Target, a B3-domain family transcription factor from sunflower (Helianthus annuus), possibly just one domain of it: MDPNNNAHSLLKLIKDYDPIFLEIPYDFATLFWGEQLPYDQSLKIIDDDLSWVVRVKRNMSGPVLGDGLTKVVRDSGLKNNDYLLLKAIGPSTLYLSVFKSCIF

Starting antibody Fv: VH: EVKLVESGGGLVKPGGSLKLSCAASGFTFSSYRMSWVRQTPEKRLEWVATISKSGSKQYSLDSVKGRFTFFRDNARNTLYLQMSSLRSEDTAMYFCSRGSGFIPFVYWGQGTLVTVSS VL: DVLMTQTPLSLPVGLGDQASISCRSSQSLQEFNGINDLEWYLQKPGQSPKLLIYKASNRASGVPDRFSGSGSGTDFTLKISRVEAEDLGVYYCFQNFDPPHTFGGGTKLEIK

In silico complex, binder last:
Amino acid sequence: MDPNNNAHSLLKLIKDYDPIFLEIPYDFATLFWGEQLPYDQSLKIIDDDLSWVVRVKRNMSGPVLGDGLTKVVRDSGLKNNDYLLLKAIGPSTLYLSVFKSCIF
Amino acid sequence: EVKLVESGGGLVKPGGSLKLSCAASGFTFSSYRMSWVRQTPEKRLEWVATISKSGSKQYSLDSVKGRFTFFRDNARNTLYLQMSSLRSEDTAMYFCSRGSGFIPFVYWGQGTLVTVSS
Amino acid sequence: DVLMTQTPLSLPVGLGDQASISCRSSQSLQEFNGINDLEWYLQKPGQSPKLLIYKASNRASGVPDRFSGSGSGTDFTLKISRVEAEDLGVYYCFQNFDPPHTFGGGTKLEIK
């Protein structure tokens, strides 16, 4: 894996009006999975010692995390303008971090 | 030795409230996720909730969301389940359980009985 | 939600016989890495459930090697090669794949 931390992370801003899914940048996808993208496969998102399953789907822009991410947002208490960060810690495992918004 | 002891069960009317406790000993409580599992009178087992090591994260059955509050006191080595708006289908033996890694139910308590009846 | 179906509901056996219990899930329990998030629990009469098998085929600590778990995806089996009296009780499968997590309905192992 590339030691660059940004290449191993996916960031999503939570908006109440958006469907909950996350586009996977091509650079992340190829570094993490190579040329064989895991469409329709399940990945595990972990936070501390809890876990959820999400599926990799295909859309017009490429691979996305979609199925299952809504439960992650709900169970993690994420609200509008919060961020979630997913860090690859294995080929099928992403570690979750939550960043609460600041009021300016 | 790992020991989990549930208490606080009893008879309550529909719409009532009850607080269950699970006292833990024999391990570092704050290092393990904890779960509630219930067994209905028909002997079916039903996972109710799991709470993370720190108590900061949890997930639960949809049917208990908004009615049951799950929390832990790591300083007192105790897991809690606050139940409200109880229904007859909540009648069950309630077990607490300690996980290990991502396996949720490695050790179990003896259970405490909750009966919801008019 | 993932539905778990166990068969048979009741399994009378003689001591020393083999026993086989089936568990089927409404969705695959297999992760990308090939791991199946399926557990087996035994509840002996008057006792709390105890873990027997995790990740479909791994015996928990202290579980005799006469117990074996197998299967993948949606079909799983628990086998007991030589049933002993201490094995009697109700066996439950459990999916640890995706919340809400669910148990099978149970299989009662009893003496003929």
């Amino acid at each position: 894996m590339d030691p660059n931390n940004n290449a191993h992370s996916l960031l999503k801003l939570i908006k109440d009006y958006d469907p909950i899914f996350l586009e996977i940048p091509y650079d992340f996808a190829t570094l993490f999975w190579g040329e064989q993208l895991p469409y329709d496969q399940s990945l595990k998102i972990i936070d501390d010692d809890l876990s959820w399953v999400v599926r990799v789907k295909r859309n017009m822009s490429g691979p996305v995390l979609g199925d299952g991410l809504t439960k992650v947002v709900r169970d993690s208490g994420l609200k509008n303008n919060d961020y979630l960060l997913l860090k690859a810690i294995g080929p099928s495992t992403l570690y979750l971090s939550v960043f609460k918004s600041c009021i300016f | 030795e790992v020991k989990l002891v549930e208490s606080g069960g009893g008879l309550v009317k529909p719409g009532g409230s009850l607080k269950l406790s699970c006292a833990a000993s024999g391990f570092t409580f704050s290092s393990y996720r904890m779960s509630w599992v219930r067994q209905t009178p028909e002997k079916r087992l039903e996972w109710v909730a799991t709470i993370s090591k720190s108590g900061s994260k949890q997930y639960s059955l949809d049917s208990v969301k908004g009615r049951f509050t799950f929390f832990r006191d790591n300083a007192r080595n105790t897991l809690y389940l606050q139940m409200s708006s109880l229904r007859s289908e909540d009648t069950a033996m309630y077990f607490c359980s300690r996980g290990s890694g991502f396996i949720p139910f490695v050790y179990w308590g003896q259970g405490t009985l909750v009966t919801v009846s008019s | 939600d993932v539905l778990m179906t166990q068969t048979p509901l009741s399994l009378p056996v003689g001591l020393g016989d083999q026993a086989s219990i089936s568990c089927r899930s409404s969705q695959s329990l297999q992760e990308f890495n090939g791991i199946n998030d399926l557990e087996w629990y035994l509840q002996k009469p008057g006792q709390s459930p105890k873990l027997l098998i995790y990740k479909a085929s791994n015996r928990a600590s202290g579980v005799p090697d006469r117990f074996s778990g197998s299967g993948s995806g949606t079909d799983f089996t628990l086998k007991i090669s030589r049933v002993e009296a201490e094995d009697l009780g109700v066996y439950y499968c459990f999916q640890n794949f995706d919340p809400p997590h669910t148990f099978g309905g149970g299989t009662k192992l009893e003496i003929k």

The site centres on the target's Q41–R55 stretch, where two strands flank an acidic turn formed by D47, D48 and D49. VH meets that turn and L50, while VL meets K44, V53 and the region around Q41 and S92. A helix bearing K71, R74 and D75 lies alongside.

Antibody residues are marked VH or VL and numbered sequentially along each chain; unmarked residues belong to the target. All structures and binding outcomes here are computed, with no experimental measurement behind them.

Step 1. In CDR-L1, VL F32 rests against Q41 and S92, and VL N33 grazes S92. Would the VL F32→Y/N33→D variant be a stronger or a weaker candidate for binding?

Prediction: Weaker, it seems, so the starting design stays. No reliable pose emerges to explain the loss. One possibility is that a new carboxylate so near VL E31 unsettles the loop, which would make the problem this combination rather than either residue itself.

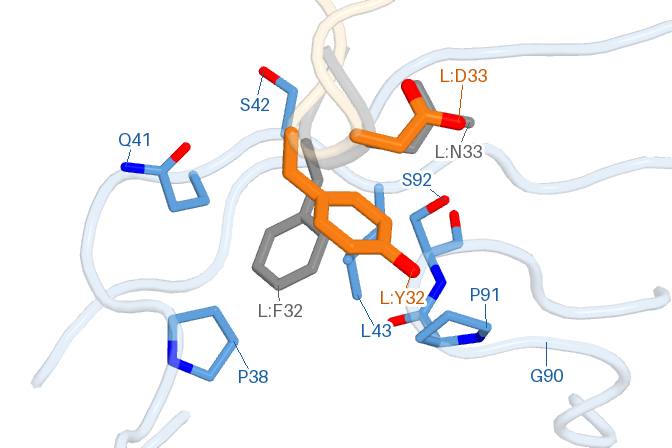
VL F32→Y/N33→D is laid onto the earlier pose near Q41, P91 and S92, with old side chains gray, new ones orange and target residues blue. Each close-up shows one of several predicted models, with close polar atoms joined by dashes; the description keeps to bonds found in a majority of the models.

Step 2. In CDR-H2, VH S56 has no steady partner, while VH K57 forms a salt bridge with D47. After VH S56→K/K57→Y, does the antibody attach better than before?

Prediction: No, it is expected to attach far less well, and both mutations are dropped. The variant cannot be placed with confidence. The loop keeps its net charge, but a lysine moved one position along may be unable to reach D47.

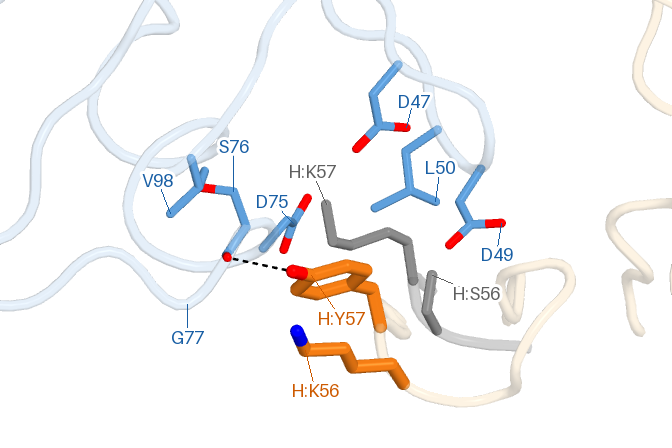
VH S56→K/K57→Y is shown with D47, D49, L50 and D75.

Step 3. VL E31 makes a salt bridge with K44, and its neighbour VL F32 touches Q41 and S92. Does VL E31→I/F32→Y strengthen the antibody's hold?

Prediction: Yes, computed binding strengthens greatly, and this becomes the best design so far. VL I31 still lies against K44. VL Y32 nestles among W33, P38, Q41, L43, P91 and S92, and forms a backbone-to-backbone hydrogen bond with S42. Nearby, the VL N96 backbone gains a hydrogen bond to K44 and VL F97 reaches S42, although VH K57 loses its packing against D47.

The loop probably seats its aromatic ring more fully in a largely nonpolar pocket, and the lost salt bridge may be affordable because VL D37 also pairs with K44. Since the same tyrosine appears in step 1, the credit belongs to the pair.

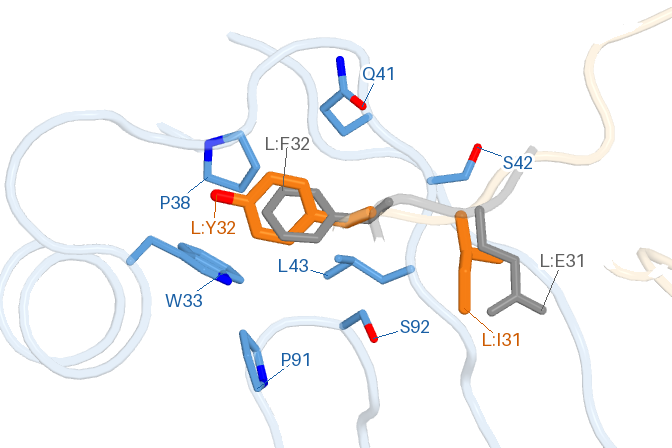
VL E31→I/F32→Y is shown with W33, P38, Q41, S42, L43, P91 and S92.

Step 4. VH Y59 now leans on L50 and D75. In CDR-L3, VL F97 contacts S42 and V53, and its backbone hydrogen-bonds to K44. Is binding impaired by VH Y59→F/VL F97→L?

Prediction: Yes, modelled binding is severely impaired, and the step 3 design stands. There is no dependable pose to inspect. Leucine may cover the target's strands less well than a flat ring, but the missing tyrosine hydroxyl could also matter.

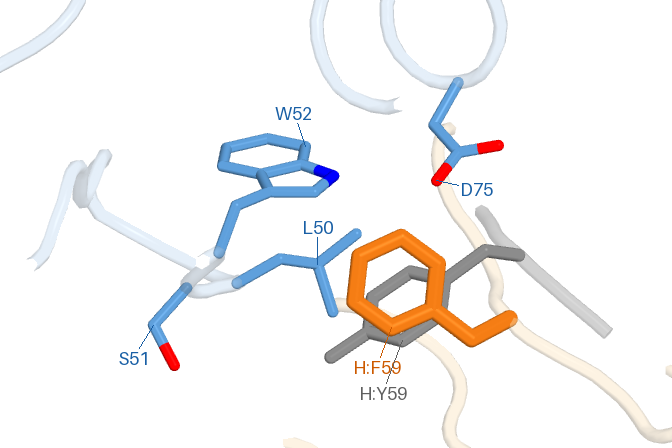
VH Y59→F is shown beside L50, S51, W52 and D75.

Step 5. VH S52 sits against D49, and VH Y59 against L50 and D75. Is the VH S52→H/Y59→F version a better binder than the best design so far?

Prediction: No, it is predicted to be much poorer and is set aside. With no convincing pose, the cause is uncertain. Histidine may be too bulky where serine approaches the acidic turn, though VH Y59→F is again a suspect.

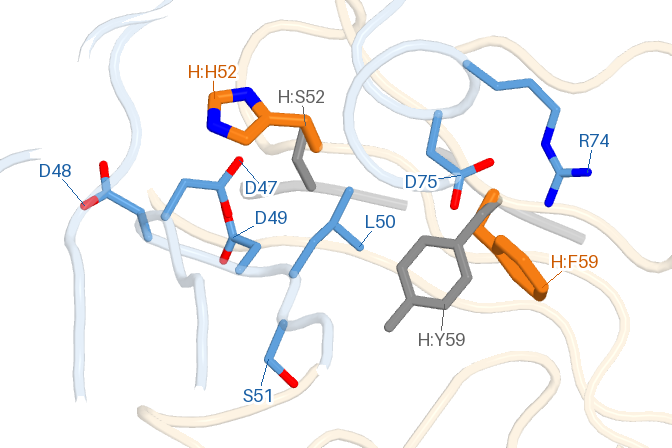
VH S52→H/Y59→F is shown with D47, D48, D49, L50 and D75.

Step 6. The VH Y59 ring touches L50 and D75, while VL N33 only brushes S92. Would VH Y59→A/VL N33→V make a stronger or a weaker candidate?

Prediction: Neither; it seems equivalent, and the step 3 design is retained. VH A59 scarcely reaches L50 and D75, but VL V33 meets P91, VH K57 settles against D47 and S76, and VH Q58 forms a backbone-to-backbone hydrogen bond with D75. These gains may offset the missing ring, which appears dispensable in this combination.

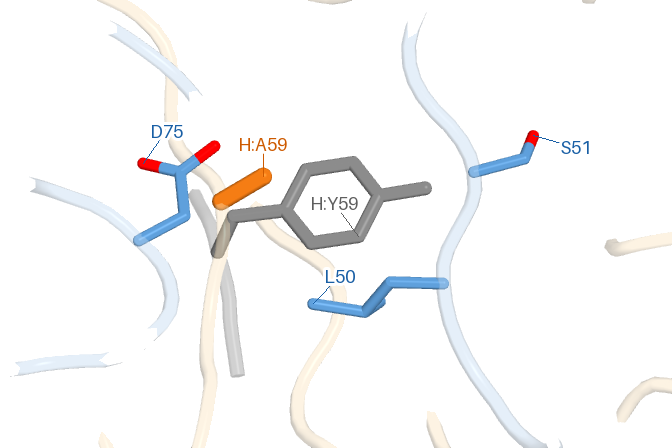
VH Y59→A is shown beside L50, S51 and D75.

Step 7. VH S56 still lacks a steady contact, and VL N33 lies just within reach of S92. After VH S56→K/VL N33→D, does the antibody attach better?

Prediction: Yes, it is expected to attach better, and both mutations join the best design so far. VL D33 presses against S92 and hydrogen-bonds to it. VH K56 finds no steady partner, but VH K57 regains its packing on D47 and VH K65 forms a salt bridge with D75.

Aspartate is a good acceptor for a serine hydroxyl, and an extra lysine may favour the acidic surface from a distance; their shares cannot be separated. Both occur in earlier losing pairs, but now VH K57 is present and VL E31 is gone, suggesting that their neighbours matter.

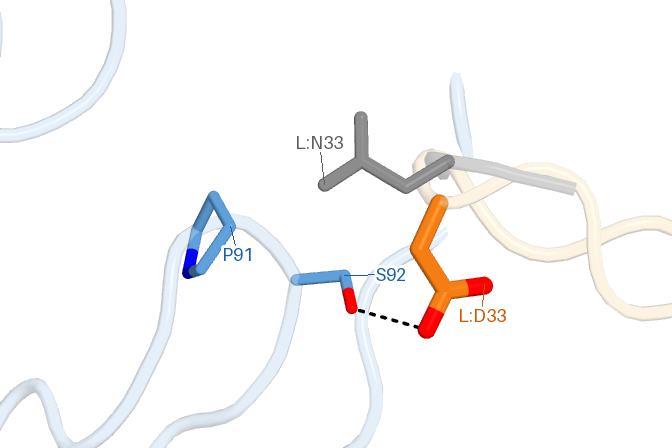
VL N33→D is shown beside P91 and S92.

Step 8. VH K57 lies along D47 and L50, forming a salt bridge with the former. VH S100, in CDR-H3, has no steady target contact. Does VH K57→Y/S100→E strengthen the hold?

Prediction: No, computed binding gets far weaker, and the step 7 design stays. No trustworthy pose results. Removing a lysine and adding a glutamate both make VH more negative, which probably suits the acidic turn poorly.

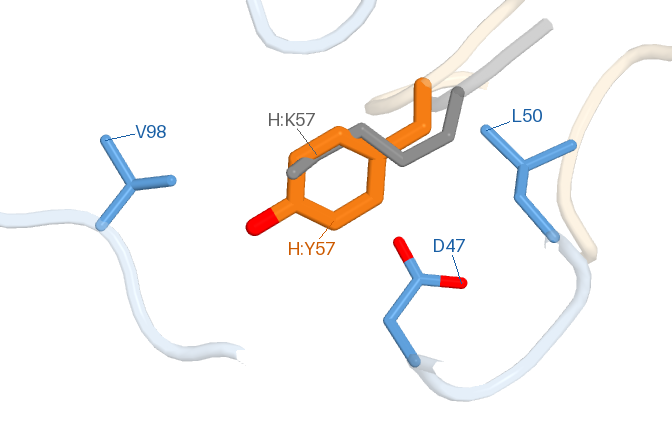
VH K57→Y is shown with D47, L50 and V98.

Step 9. VH K57 pairs with the charge of D47, and VL D37 with that of K44. Is binding impaired by VH K57→Y/VL D37→F?

Prediction: Yes, it is predicted to be badly impaired, and neither mutation is kept. The bound arrangement is uncertain, but neither aromatic side chain can form a salt bridge, so two target charges probably lose a partner at once.

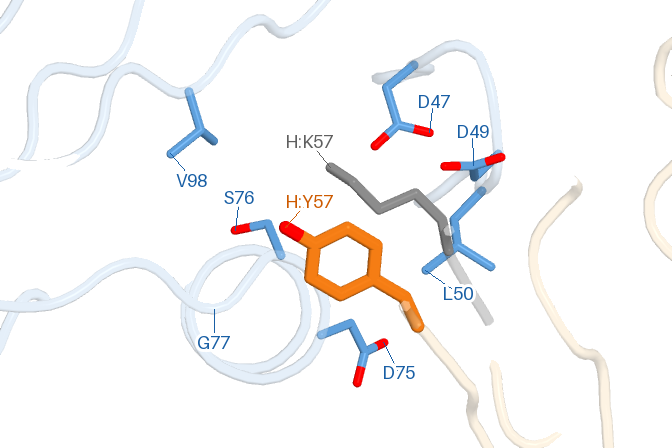
VH K57→Y is shown with D47, L50, D75 and S76.

Step 10. VH K57 contacts D47 and L50, whereas VL H101 in CDR-L3 makes no lasting contact. Is the VH K57→Y/VL H101→Y version better than the best design so far?

Prediction: No, it is modelled as a far poorer binder, without a reliable pose, and is discarded. All four pairs containing VH K57→Y fare badly. That implicates the lost D47 salt bridge, although the mutation is never tested alone.

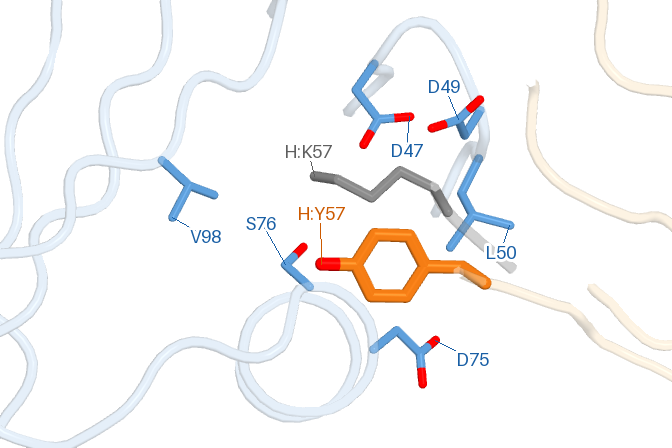
VH K57→Y is shown near D47, D49, L50 and V98.

Step 11. VL I31 rests on S42 and K44, and VL Y32 occupies the pocket lined by W33, P38, L43 and P91. Would VL I31→M/Y32→D be a stronger or a weaker candidate?

Prediction: Much weaker, it seems, so nothing is carried forward. New contacts cannot be assigned. Aspartate would probably leave the pocket underfilled and put a charge among nonpolar groups, while flexible methionine may brace the loop less well than isoleucine.

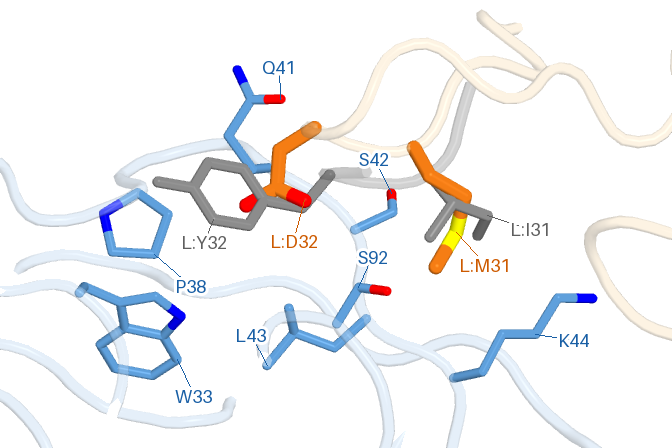
VL I31→M/Y32→D is laid onto the earlier pose near W33, P38, S42, L43 and K44.

Step 12. VH S54 hydrogen-bonds to D48, and VL F97 covers S42 and V53 while its backbone bonds to K44. After VH S54→G/VL F97→S, does the antibody attach better?

Prediction: No, it is expected to attach far less well, and the pair is rejected. No clear pose emerges. Glycine removes a hydroxyl and serine removes a broad packing surface, so either could contribute. Together with step 4, this hints that the VL F97 ring is valuable.

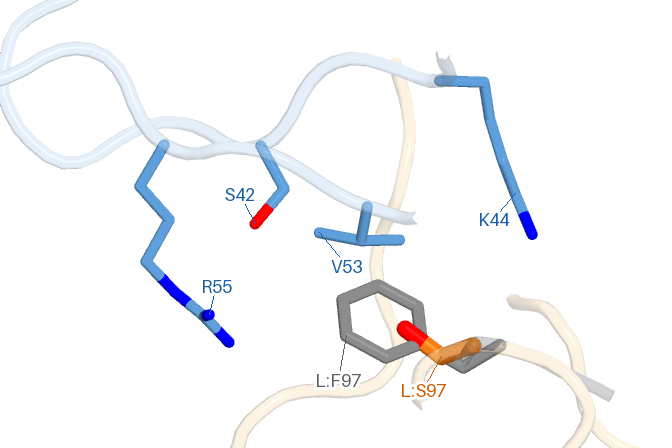
VL F97→S is laid onto the earlier pose beside S42, K44, V53 and R55.

Step 13. VL Y32 fills its pocket, while VL D98 forms a salt bridge with K71, touches V53 and hydrogen-bonds to the V53 backbone. Does VL Y32→L/D98→L strengthen the hold?

Prediction: No, computed binding weakens sharply, leaving the step 7 design in place. The variant has no dependable pose. Leucine cannot reproduce the aspartate's polar bonds, and being nonpolar may not be enough in a pocket that accommodates a flat ring.

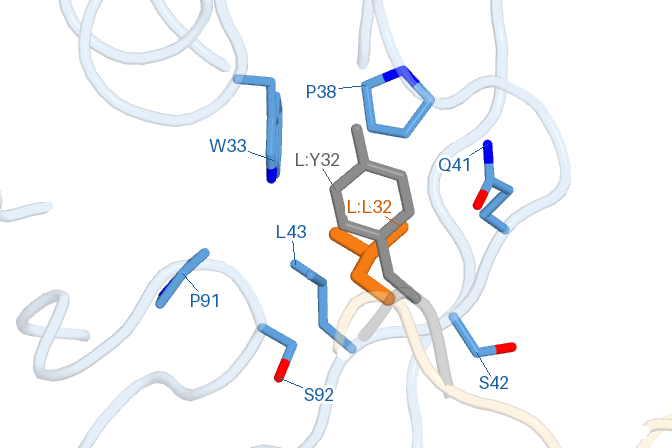
VL Y32→L is shown among W33, P38, Q41, L43 and P91.

Step 14. VH Y32 in CDR-H1 only grazes D49, and VL P100 in CDR-L3 only grazes K71. Is binding impaired by VH Y32→N/VL P100→L?

Prediction: Yes, modelled binding is heavily impaired, and both mutations are dropped. No reliable pose is found, and such faint contacts do not explain the loss. Either residue may support loop shape; the proline, for example, could position VL D98 and VL P99 against K71.

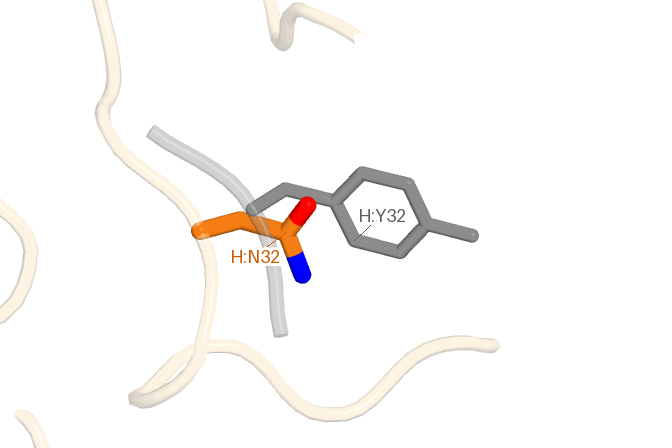
VH Y32→N is shown with no target residue close enough to be drawn.

Step 15. VH S52 now hydrogen-bonds to D48 and touches D48 and L50. VH Y59 lies on L50 and W52 and hydrogen-bonds to the S51 backbone. Is the VH S52→K/Y59→F version better than the best design so far?

Prediction: No, it is predicted to be far poorer and is not kept. VH K52 forms a salt bridge with D47 and touches D49, and VH F102 gains contact with I46. However, VH K57 loses its hold on D47, VH S54 loses its bond to D48, and VH F59 only skims L50 and D75. The new lysine seems to displace an existing network, while phenylalanine lacks the hydroxyl for bonding to S51.

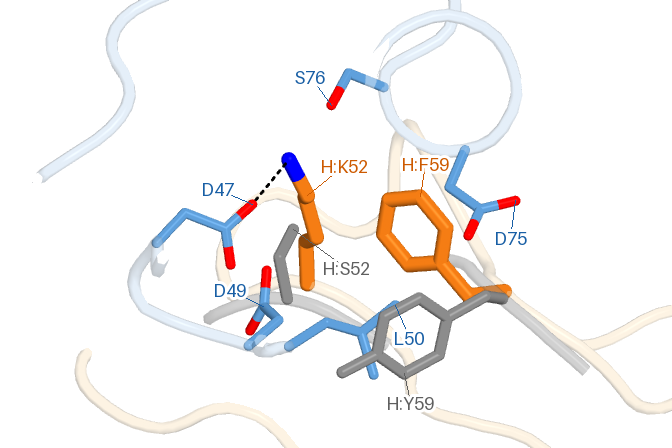
VH S52→K/Y59→F is shown near D47, D49, L50 and D75, with the old binder laid onto the new pose.

The best design overall comes from step 7 and carries VH S56→K and VL E31→I/F32→Y/N33→D. It is predicted to bind far better than the start, with moderate confidence in the modelled interface.

Its sequence: VH: EVKLVESGGGLVKPGGSLKLSCAASGFTFSSYRMSWVRQTPEKRLEWVATISKSGKKQYSLDSVKGRFTFFRDNARNTLYLQMSSLRSEDTAMYFCSRGSGFIPFVYWGQGTLVTVSS VL: DVLMTQTPLSLPVGLGDQASISCRSSQSLQIYDGINDLEWYLQKPGQSPKLLIYKASNRASGVPDRFSGSGSGTDFTLKISRVEAEDLGVYYCFQNFDPPHTFGGGTKLEIK

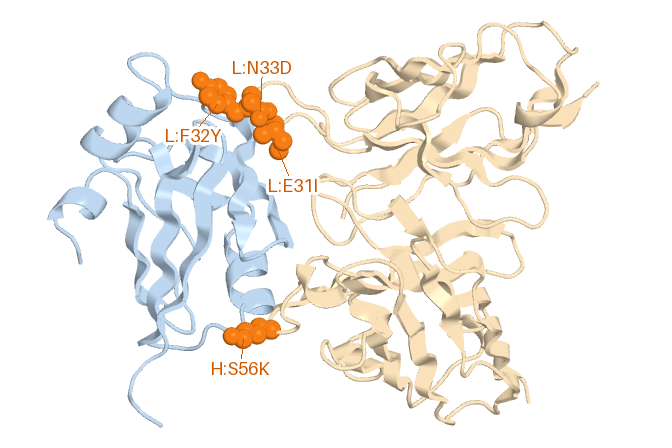
The whole final complex shows the target in pale blue, the antibody in pale orange and the side chains that differ from the start as orange spheres.

On VL, the predictions favour a tyrosine at position 32 in the pocket of W33, P38, L43 and P91, flanked by nonpolar VL I31 against K44 and hydrogen-bonding VL D33 at S92. They also favour an aromatic VL F97 over S42 and V53, with acidic VL D37 and VL D98 facing K44 and K71. On VH, they favour lysine at position 57 for D47, small hydroxyl side chains at 52 and 54 for D48, and tyrosine at 59 over L50 and W52, although alanine is tolerated there in one pairing.

The predictions disfavour pairs that replace those salt bridges with aromatic or nonpolar residues, enlarge VH S52, remove the VL Y32 or VL F97 ring, or include VH Y59→F. Even lightly contacting VH Y32 and VL P100 appear safer left alone. Because every mutation comes with a partner, each preference is an inference that may depend on the surrounding residues.